# Side-chain swaps in a nanobody modelled against a Rhodophyta thiamine biosynthesis protein

Target, thiamine biosynthesis protein from Rhodophyta (possibly a single domain of it): MQVLRTIDTNITIEVNGEPFLCTIRFYKWALNDLIEYLNFDKNLILIEYNNKVIDTLSLKNILLQDQDKIEIITLVGGGI

Starting nanobody, numbered sequentially rather than by an antibody scheme: QVQLQESGGGLVQPGGSLRLSCAASGSISSFRLTGWYRQAPGKQRELVAAIASNGLPIYADSVKGRFTISRDNAKNTVYLQMNSLKPEDTAVYYCTALPRGGRQFYWGQGTQVTVSS

A model of the two together, with the target as the first chain:
């Protein structure tokens, strides 16, 4: 009997132009998980996923893939 | 370089309506974001409403249900329809734009909105 083991899988995404290492343990990360991990207020940001603006209601439906590009822009003070 | 020109501000009674316009020097469909911020005396500038390149509107909680942002790509103009105005909406309203490929917001000079009896 072959024993299946949980394997940590690393993907590298780009967040605001910088590499970000994601370790996928049990569940794939949704984009929502990334936003929560980085502790952004979803009401105060603009998010682009692979150069397309993403509605905050869609964040849970987007699973992060290796080499994804995420831009997060804060709306407080208009980038000041 | 982006130039923005606001119009439509003025004095209005509580419960009234105004429509602000912002004409942009570039194609607004290419901006990541266009919209409106406001600043009242003694307060920090705050988001009012914005519209993303895909047409997605974003509203501050204080204006939801009363204000509507829209755009006309052919006229390179962004609008803010302000209904059910309250004295606390009194502020200078600034048009803003965030061009694609950058993180620098550009600003108009502002238009005064005063809600008073």
């Amino acid at each position: 009997m072959q024993v299946l083991r949980t394997i940590d899988t690393n993907i590298t995404i780009e967040v605001n132009g910088e590499p970000f290492l994601c370790t996928i343990r049990f569940y794939k990360w949704a984009l929502n998980d990334l936003i929560e991990y980085l502790n952004f207020d979803k009401n105060l940001i603009l998010i682009e996923y692979n150069n397309k603006v993403i509605d905050t209601l869609s964040l849970k439906n987007i699973l992060l893939q290796d080499q994804d590009k995420i831009e997060i822009i804060t709306l407080v003070g208009g980038g000041i | 370089q982006v130039q923005l020109q606001e119009s439509g501000g003025g004095l209005v009674q509580p419960g009234g309506s105004l429509r602000l316009s912002c004409a942009a020097s570039g194609s607004i469909s290419s901006f990541r974001l266009t919209g409106w911020y406001r600043q009242a005396p003694g307060k920090q500038r705050e988001l009012v409403a914005a519209i993303a390149s895909n047409g997605l509107p974003i509203y501050a909680d204080s204006v939801k249900g009363r204000f509507t942002i829209s755009r006309d790509n052919a006229k390179n103009t962004v609008y803010l329809q302000m209904n059910s105005l309250k004295p606390e909406d009194t502020a200078v309203y600034y048009c803003t734009a965030l061009p694609r490929g950058g993180r620098q917001f550009y600003w108009g000079q502002g238009t005064q909105v005063t809600v008073s009896s």

All structures and binding effects described here are computed predictions, and none has been measured.

## 1. Asn54→Tyr + Leu56→Arg + Ile58→Phe

The starting design is the first reference. In its CDR2, Asn54 rests against target Val53 and hydrogen-bonds to that residue's backbone, Leu56 touches target Asp55, and Ile58 meets target Leu75. This variant is predicted to leave the binder about as able to bind as before, so the reference stays.

Tyr54 lies along target Val53, Ile54 and Asp55, and Phe58 still meets Leu75. Arg56 forms a salt bridge with target Asp55, hydrogen-bonds to Thr56 and touches Leu57. These gains may be offset by losses, including the Asn54 hydrogen bond and the contact of binder Ala52 with target Val53.

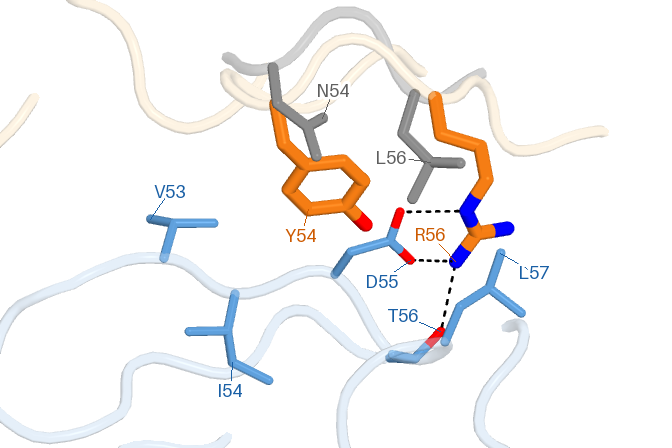
Leu56→Arg and Asn54→Tyr beside target Val53 to Leu57, with the old binder laid onto the new pose; old side chains are gray, new ones orange and target residues blue. Throughout, dashed lines are the polar contacts of just the one model drawn; the text follows the consensus of the predictions, so the two can differ.

## 2. Thr34→Met + Ala50→Val

Neither Thr34 in CDR1 nor Ala50 in CDR2 makes lasting contact with the target. Once both swaps are introduced, the modelled interaction strengthens, and this variant becomes the reference.

Val50 reaches target Leu75, whereas Met34 stays out of contact, and binder Arg103 loses a hydrogen bond to the backbone of target Ile72. Extra nonpolar packing around Leu75 is a plausible explanation, although the two swaps are not separated.

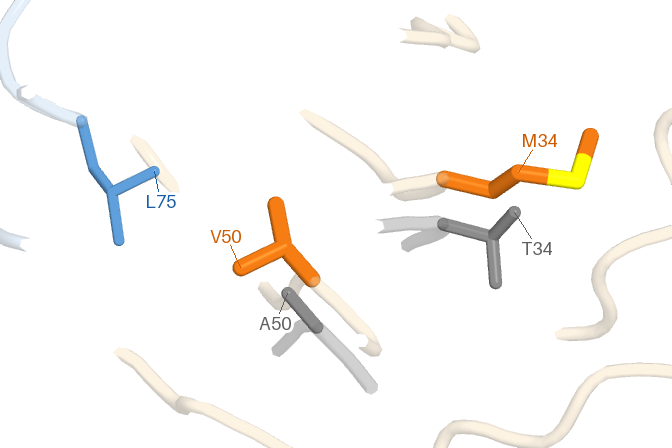
Ala50→Val and Thr34→Met, shown with target Leu75.

## 3. Leu56→Val + Ile58→Leu + Arg103→Asn

Binder Leu56 and Ile58 touch target Asp55 and Leu75, respectively. Arg103 in CDR3 forms a salt bridge with target Glu71, lies against Asn16 and hydrogen-bonds to its backbone. Swapping in all three is expected to give a weaker binder, and the variant is set aside.

Val56 adds a contact with target Val53 and Leu58 one with Leu46, but Asn103 has no stable partner. Binder Arg32 also loses its packing against target Glu48 and Ile73, and Asn54 its packing against Val53. The cost could lie in any of these scattered losses.

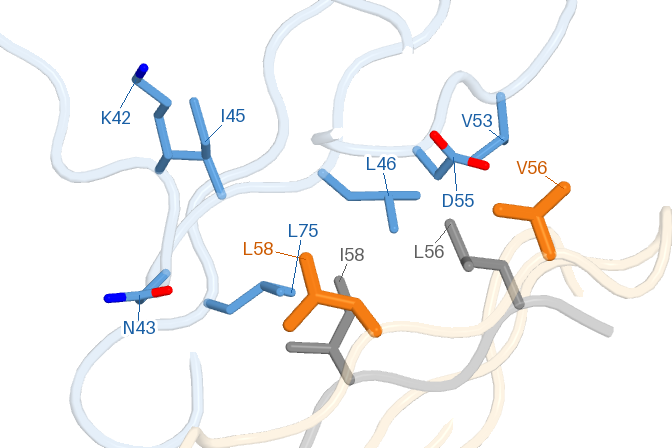
Ile58→Leu and Leu56→Val, with target residues including Leu46, Val53, Asp55 and Leu75.

## 4. Gly101→Arg

Gly101 in CDR3 has no persistent contact with the target. Introducing arginine gives no appreciable shift in predicted binding, and the reference is retained.

Arg101 likewise finds no partner, which probably explains why so large a side chain is tolerated. Binder Arg103 regains its hydrogen bond to the backbone of target Ile72, without evident benefit.

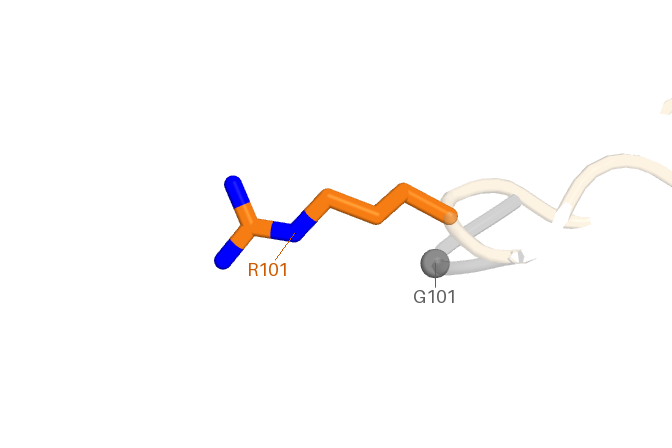
Gly101→Arg, with no target residue near enough to be drawn.

## 5. Leu33→Val + Pro57→Leu

Leu33 in CDR1 sits against target Leu46, while Pro57 in CDR2 makes no regular contact. The variant is thought to leave the binder less able to bind and is not carried forward.

Val33 still touches target Leu46, binder Leu57 remains unengaged, and Asn54 recovers its hydrogen bond to the backbone of target Val53. The contacts do not explain the decline. A looser fit of the shorter valine, or greater loop flexibility without proline, could contribute.

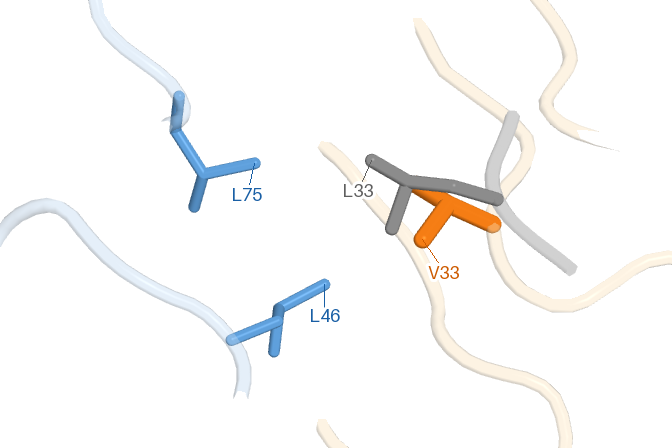
Leu33→Val, shown with target Leu46 and Leu75.

## 6. Ala52→Trp

Ala52 in CDR2 nestles against target Leu46 and Val53. Once tryptophan is introduced, the predicted interaction weakens sharply, and the reference stays.

The complex can no longer be modelled reliably, so new contacts cannot be assigned. A site in which a methyl group already reaches the target probably has no room for an indole ring.

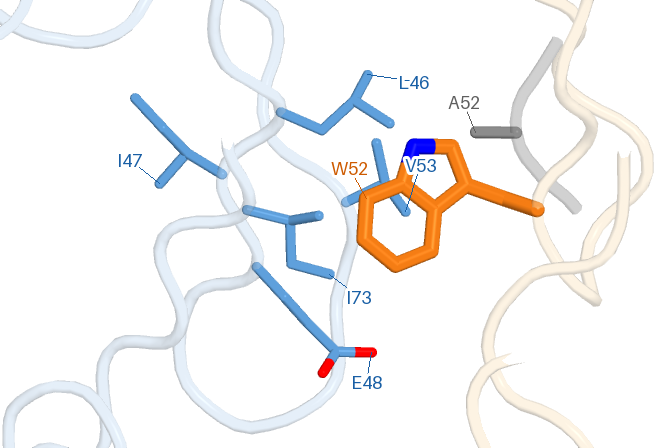
Ala52→Trp, shown with target Leu46, Ile47, Glu48, Val53 and Ile73.

## 7. Arg103→Lys

Binder Arg103 engages target Asn16 and pairs with Glu71. Swapping in lysine is predicted to leave an about equally good binder, so arginine is kept.

Lys103 preserves the positive charge but holds none of these contacts consistently. The salt bridge and hydrogen bond therefore seem to contribute little, as is common for polar interactions that compete with water.

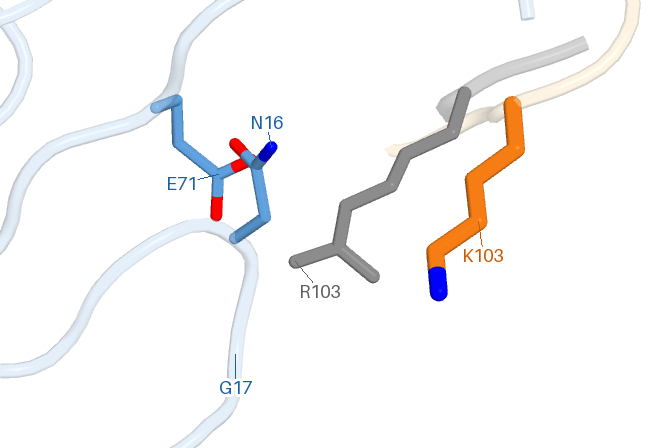
Arg103→Lys, shown with target Asn16, Gly17 and Glu71.

## 8. Gly101→Arg + Phe105→Trp

In CDR3, Gly101 is free of the target and Phe105 lies against target Ile73. With both swaps introduced, computed binding hardly shifts, and the reference is unchanged.

Trp105 keeps the Ile73 contact and extends to target Gly79, while Arg101 remains unpartnered. Binder Arg32 loses its packing against target Glu48, which may cancel any gain from the larger ring.

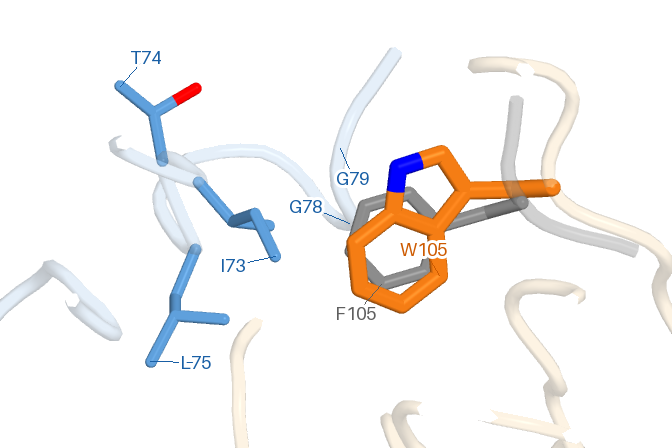
Phe105→Trp, shown with target Ile73, Thr74, Leu75, Gly78 and Gly79.

## 9. Asn54→Tyr

Binder Asn54 rests on target Val53. The tyrosine variant is predicted to leave the binder far less able to bind, and it is dropped.

No dependable binding arrangement emerges. Tyr54 is tolerated in variant 1, so its effect appears to depend on context. The accompanying Arg56 and Phe58 there, or the original residues at binder positions 34 and 50, may help accommodate the ring.

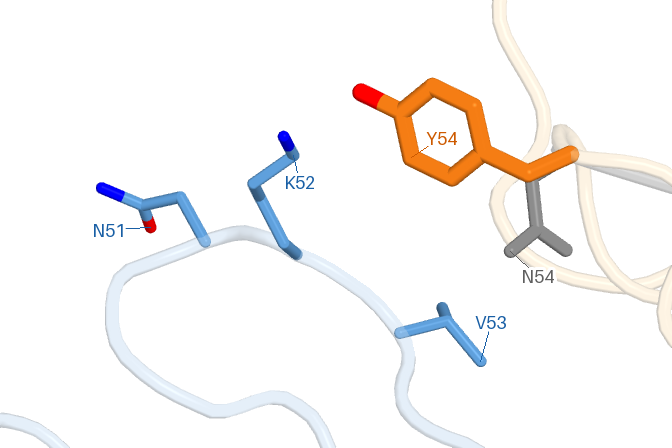
Asn54→Tyr, shown with target Asn51, Lys52 and Val53.

## 10. Arg32→Pro + Ile58→Tyr + Arg103→Asn

Arg32 in CDR1 forms a salt bridge with target Glu48 and lies against both it and Ile73. Binder Ile58 touches target Leu75, and Arg103 engages Asn16 and Glu71. Once these swaps are introduced, the modelled interaction weakens greatly, and the reference stands.

The binder's placement becomes too uncertain to read contacts. Proline removes the charge that complements Glu48 and constrains the CDR1 backbone, making it a reasonable suspect, but the other swaps may share responsibility.

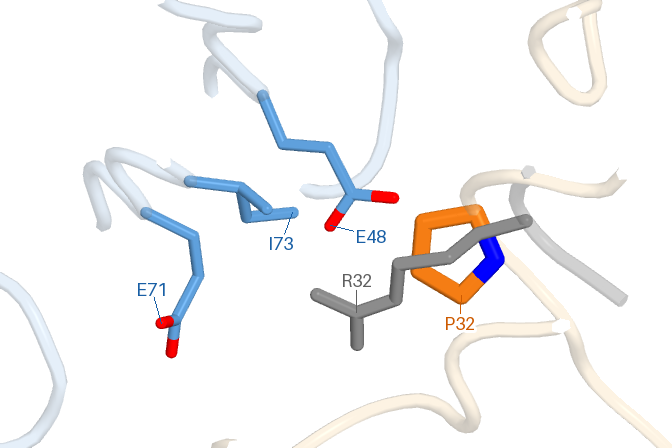
Arg32→Pro, shown with target Glu48, Glu71 and Ile73.

## 11. Arg32→Lys + Leu56→Phe + Phe105→Tyr

Binder Arg32 contacts target Glu48 and Ile73, Leu56 touches Asp55, and Phe105 meets Ile73. Swapping in these three residues is expected to give a much weaker binder, so none is kept.

Again no reliable complex is obtained. Lysine lacks arginine's flat guanidinium group, phenylalanine adds bulk beside target Asp55, and tyrosine brings a hydroxyl near a nonpolar surface. Any of these could matter.

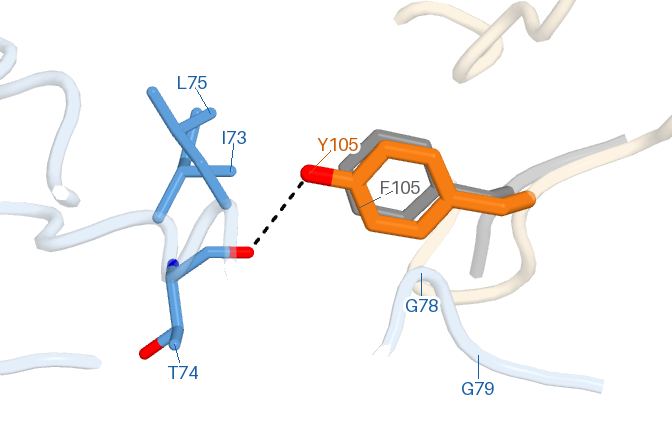
Phe105→Tyr, shown with target Ile73, Thr74, Leu75, Gly78 and Gly79.

## 12. Leu98→Ile

Leu98 in CDR3 sits against Ile73, on a strand of the target. Introducing isoleucine gives an improvement in predicted binding, and this variant becomes the reference.

Ile98 touches the same target residue, so no new partner accounts for the gain. Because the two side chains share size and nonpolar character, the likely cause is shape: branching closer to the backbone may fit Ile73 better or steady the base of CDR3.

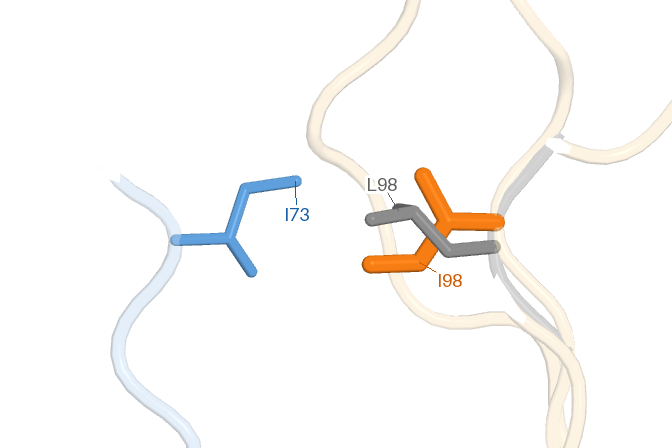
Leu98→Ile, shown with target Ile73.

## 13. Arg103→Phe

Binder Arg103 still makes its polar contacts with target Asn16 and Glu71. The phenylalanine variant is thought to leave the binder roughly as able to bind, and the reference is retained.

Phe103 lies against target Asn16, Glu71 and Ile73 without a salt bridge or hydrogen bond. Together with the lysine result, this suggests that the position needs neither a positive charge nor those particular bonds.

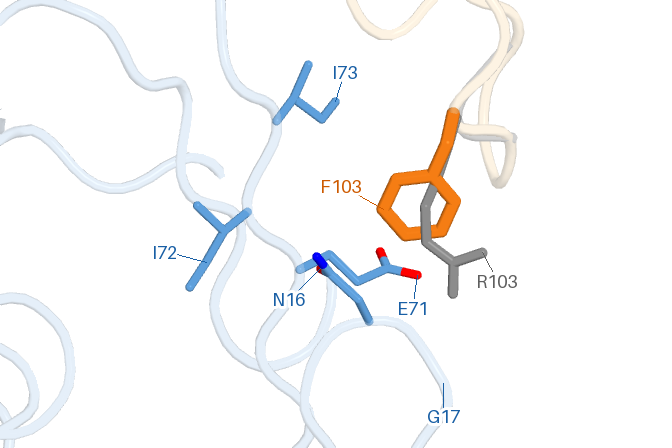
Arg103→Phe, shown with target Asn16, Gly17, Glu71, Ile72 and Ile73.

## 14. Asn54→Tyr + Ile98→Val

Binder Asn54 touches target Val53, and Ile98 meets target Ile73. Once both swaps are introduced, the computed interaction weakens markedly, and the variant is discarded.

Tyr54 stays on Val53, but Val98 only grazes Ile73, and framework Tyr37 loses contact with target Gly77. Valine may be too short for this site. However, Tyr54 alone is already strongly unfavorable in variant 9, so the share due to valine is uncertain.

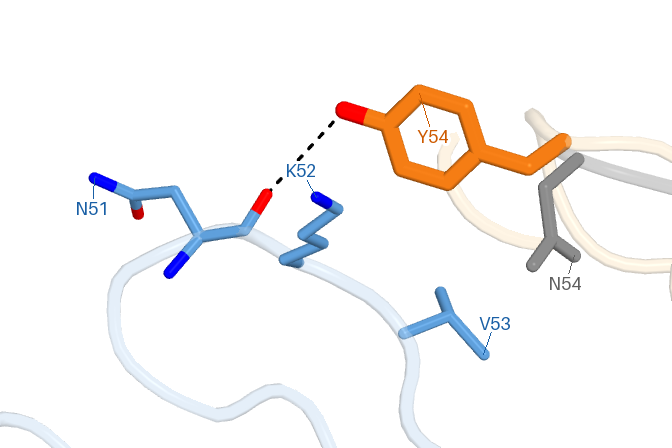
Asn54→Tyr, shown with target Asn51, Lys52 and Val53.

## 15. Ser53→Pro + Ile58→Val + Arg103→Met

Ser53 in the binder's CDR2 just brushes target Val53. Binder Ile58 rests on target Leu75, and Arg103 engages Asn16 and Glu71. Swapping in all three is predicted to leave a far weaker binder, so the reference stays.

The binder shifts on the target, and Asn54 loses contact with Val53. Pro53 remains marginal, Val58 keeps Leu75, and Met103 meets target Ile73 instead. Since position 103 tolerates other replacements, a distorted CDR2 or reduced packing at 58 seems the likelier cause.

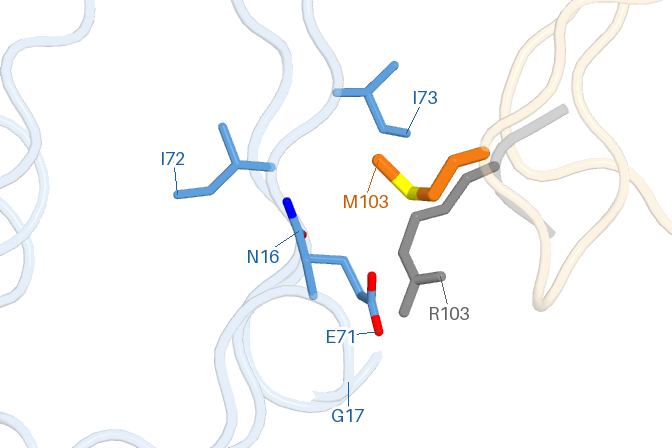
Arg103→Met, shown with target Asn16, Gly17, Glu71, Ile72 and Ile73.

## 16. Val50→Arg + Ile98→Lys

Binder Val50 and Ile98 lie against target Leu75 and Ile73, respectively. Introducing both swaps gives a steep decline in predicted binding, and neither is adopted.

The model offers no trustworthy placement of the binder. Both swaps put long, charged side chains against nonpolar residues, where they would probably shed water without gaining a compensating partner.

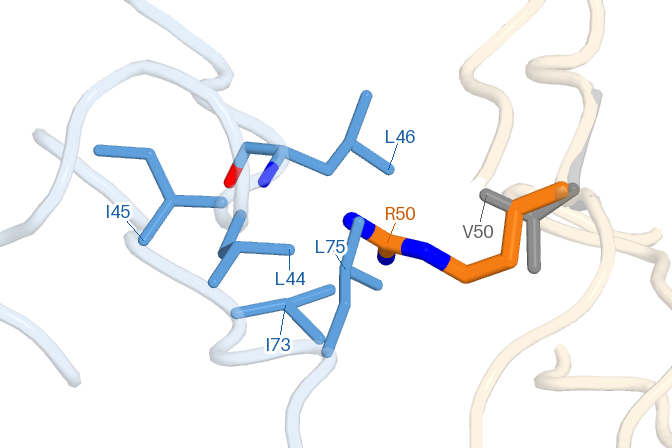
Val50→Arg near target Leu44, Ile45, Leu46, Ile73 and Leu75, with the variant laid onto the earlier design's pose.

## 17. Leu33→Met + Ile98→Val + Phe105→Ser

Binder Leu33 contacts target Leu46, while Ile98 and Phe105 both cover target Ile73. This variant is predicted to leave the binder much less able to bind and is not retained.

Met33 keeps the Leu46 contact, but neither smaller CDR3 residue reaches Ile73. Ser105 touches target Ile80 instead, and Val98 only skims it. Uncovering Ile73 is the probable cost, although no single swap is isolated.

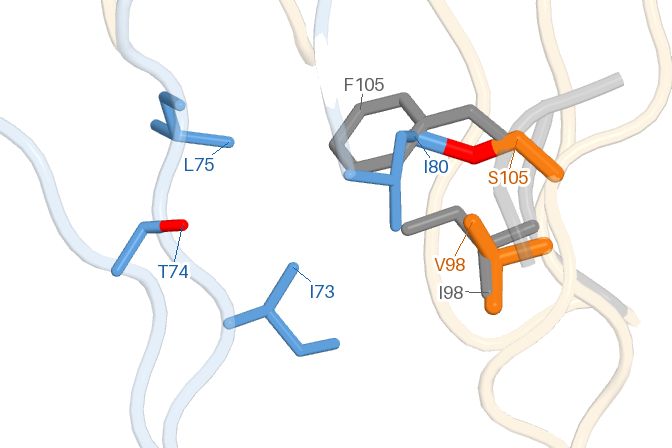
Phe105→Ser and Ile98→Val, shown with target Ile73, Thr74, Leu75 and Ile80.

## 18. Gly101→Arg + Gly102→Ser + Phe105→Trp

Neither Gly101 nor Gly102 in CDR3 holds a contact with the target, while Phe105 rests on target Ile73. Once these swaps are introduced, the modelled interaction strengthens, and the variant becomes the reference.

Trp105 spans target Ile73, Gly78 and Gly79, Arg101 lightly touches target Asn51, and Ser102 has no partner. Framework Arg45 and Leu47 gain contacts with target Ile80 and Leu75, respectively. Arg101 with Trp105 is about neutral in variant 8, so the gain presumably depends on Ser102, the intervening Ile98, or both. Replacing glycines may restrain the loop and help seat the indole.

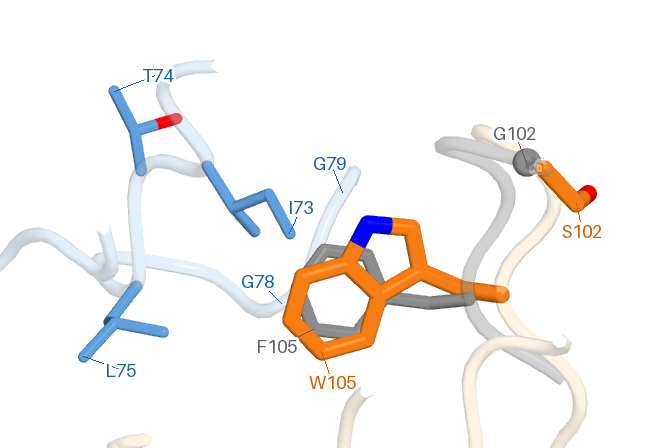
Phe105→Trp and Gly102→Ser, shown with target Ile73, Thr74, Leu75, Gly78 and Gly79.

## The final design and what the target favors

Variant 18 is the best design overall, carrying Thr34→Met + Ala50→Val + Leu98→Ile + Gly101→Arg + Gly102→Ser + Phe105→Trp. It is predicted to bind far better than the starting nanobody, and its interface is modelled with confidence.

Final sequence: QVQLQESGGGLVQPGGSLRLSCAASGSISSFRLMGWYRQAPGKQRELVAVIASNGLPIYADSVKGRFTISRDNAKNTVYLQMNSLKPEDTAVYYCTAIPRRSRQWYWGQGTQVTVSS

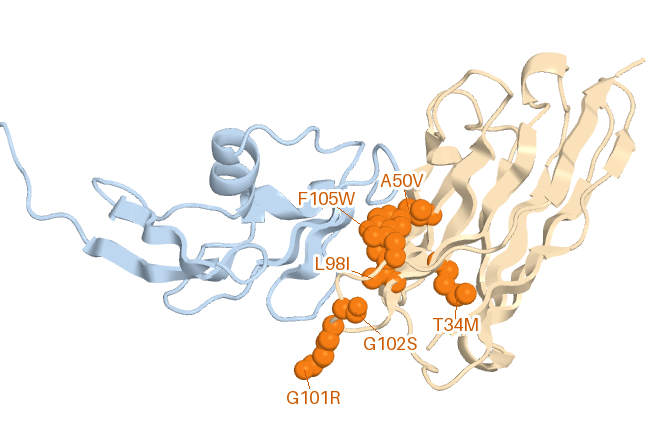
The final complex, with the target pale blue, the binder pale orange and side chains that differ from the start shown as orange spheres.

The predictions favor close nonpolar packing on target Leu46, Val53, Ile73 and Leu75. Ile73 is best served by isoleucine at binder position 98 and a large aromatic residue at 105, where tryptophan also reaches the target's glycine-rich tail. Target Leu75 is surrounded by binder Val50, Ile58 and framework Leu47 and Tyr37, the last also hydrogen-bonding to its backbone. Leu33 and a small Ala52 suit target Leu46, with Ala52, Asn54 and Leu56 covering Val53. Framework Trp107 and Arg45 meet target Gly78 and Ile80.

Among polar contacts, binder Arg32 opposite target Glu48 appears worth keeping, although it is only ever replaced alongside other swaps. Position 103 is more permissive, accepting lysine or phenylalanine with little predicted change.

The predictions disfavor tryptophan at binder position 52 and tyrosine at 54 as a lone swap. On evidence from combined swaps, they also argue against charges at 50 and 98, smaller side chains at 98 and 105, and proline at 32 or 53.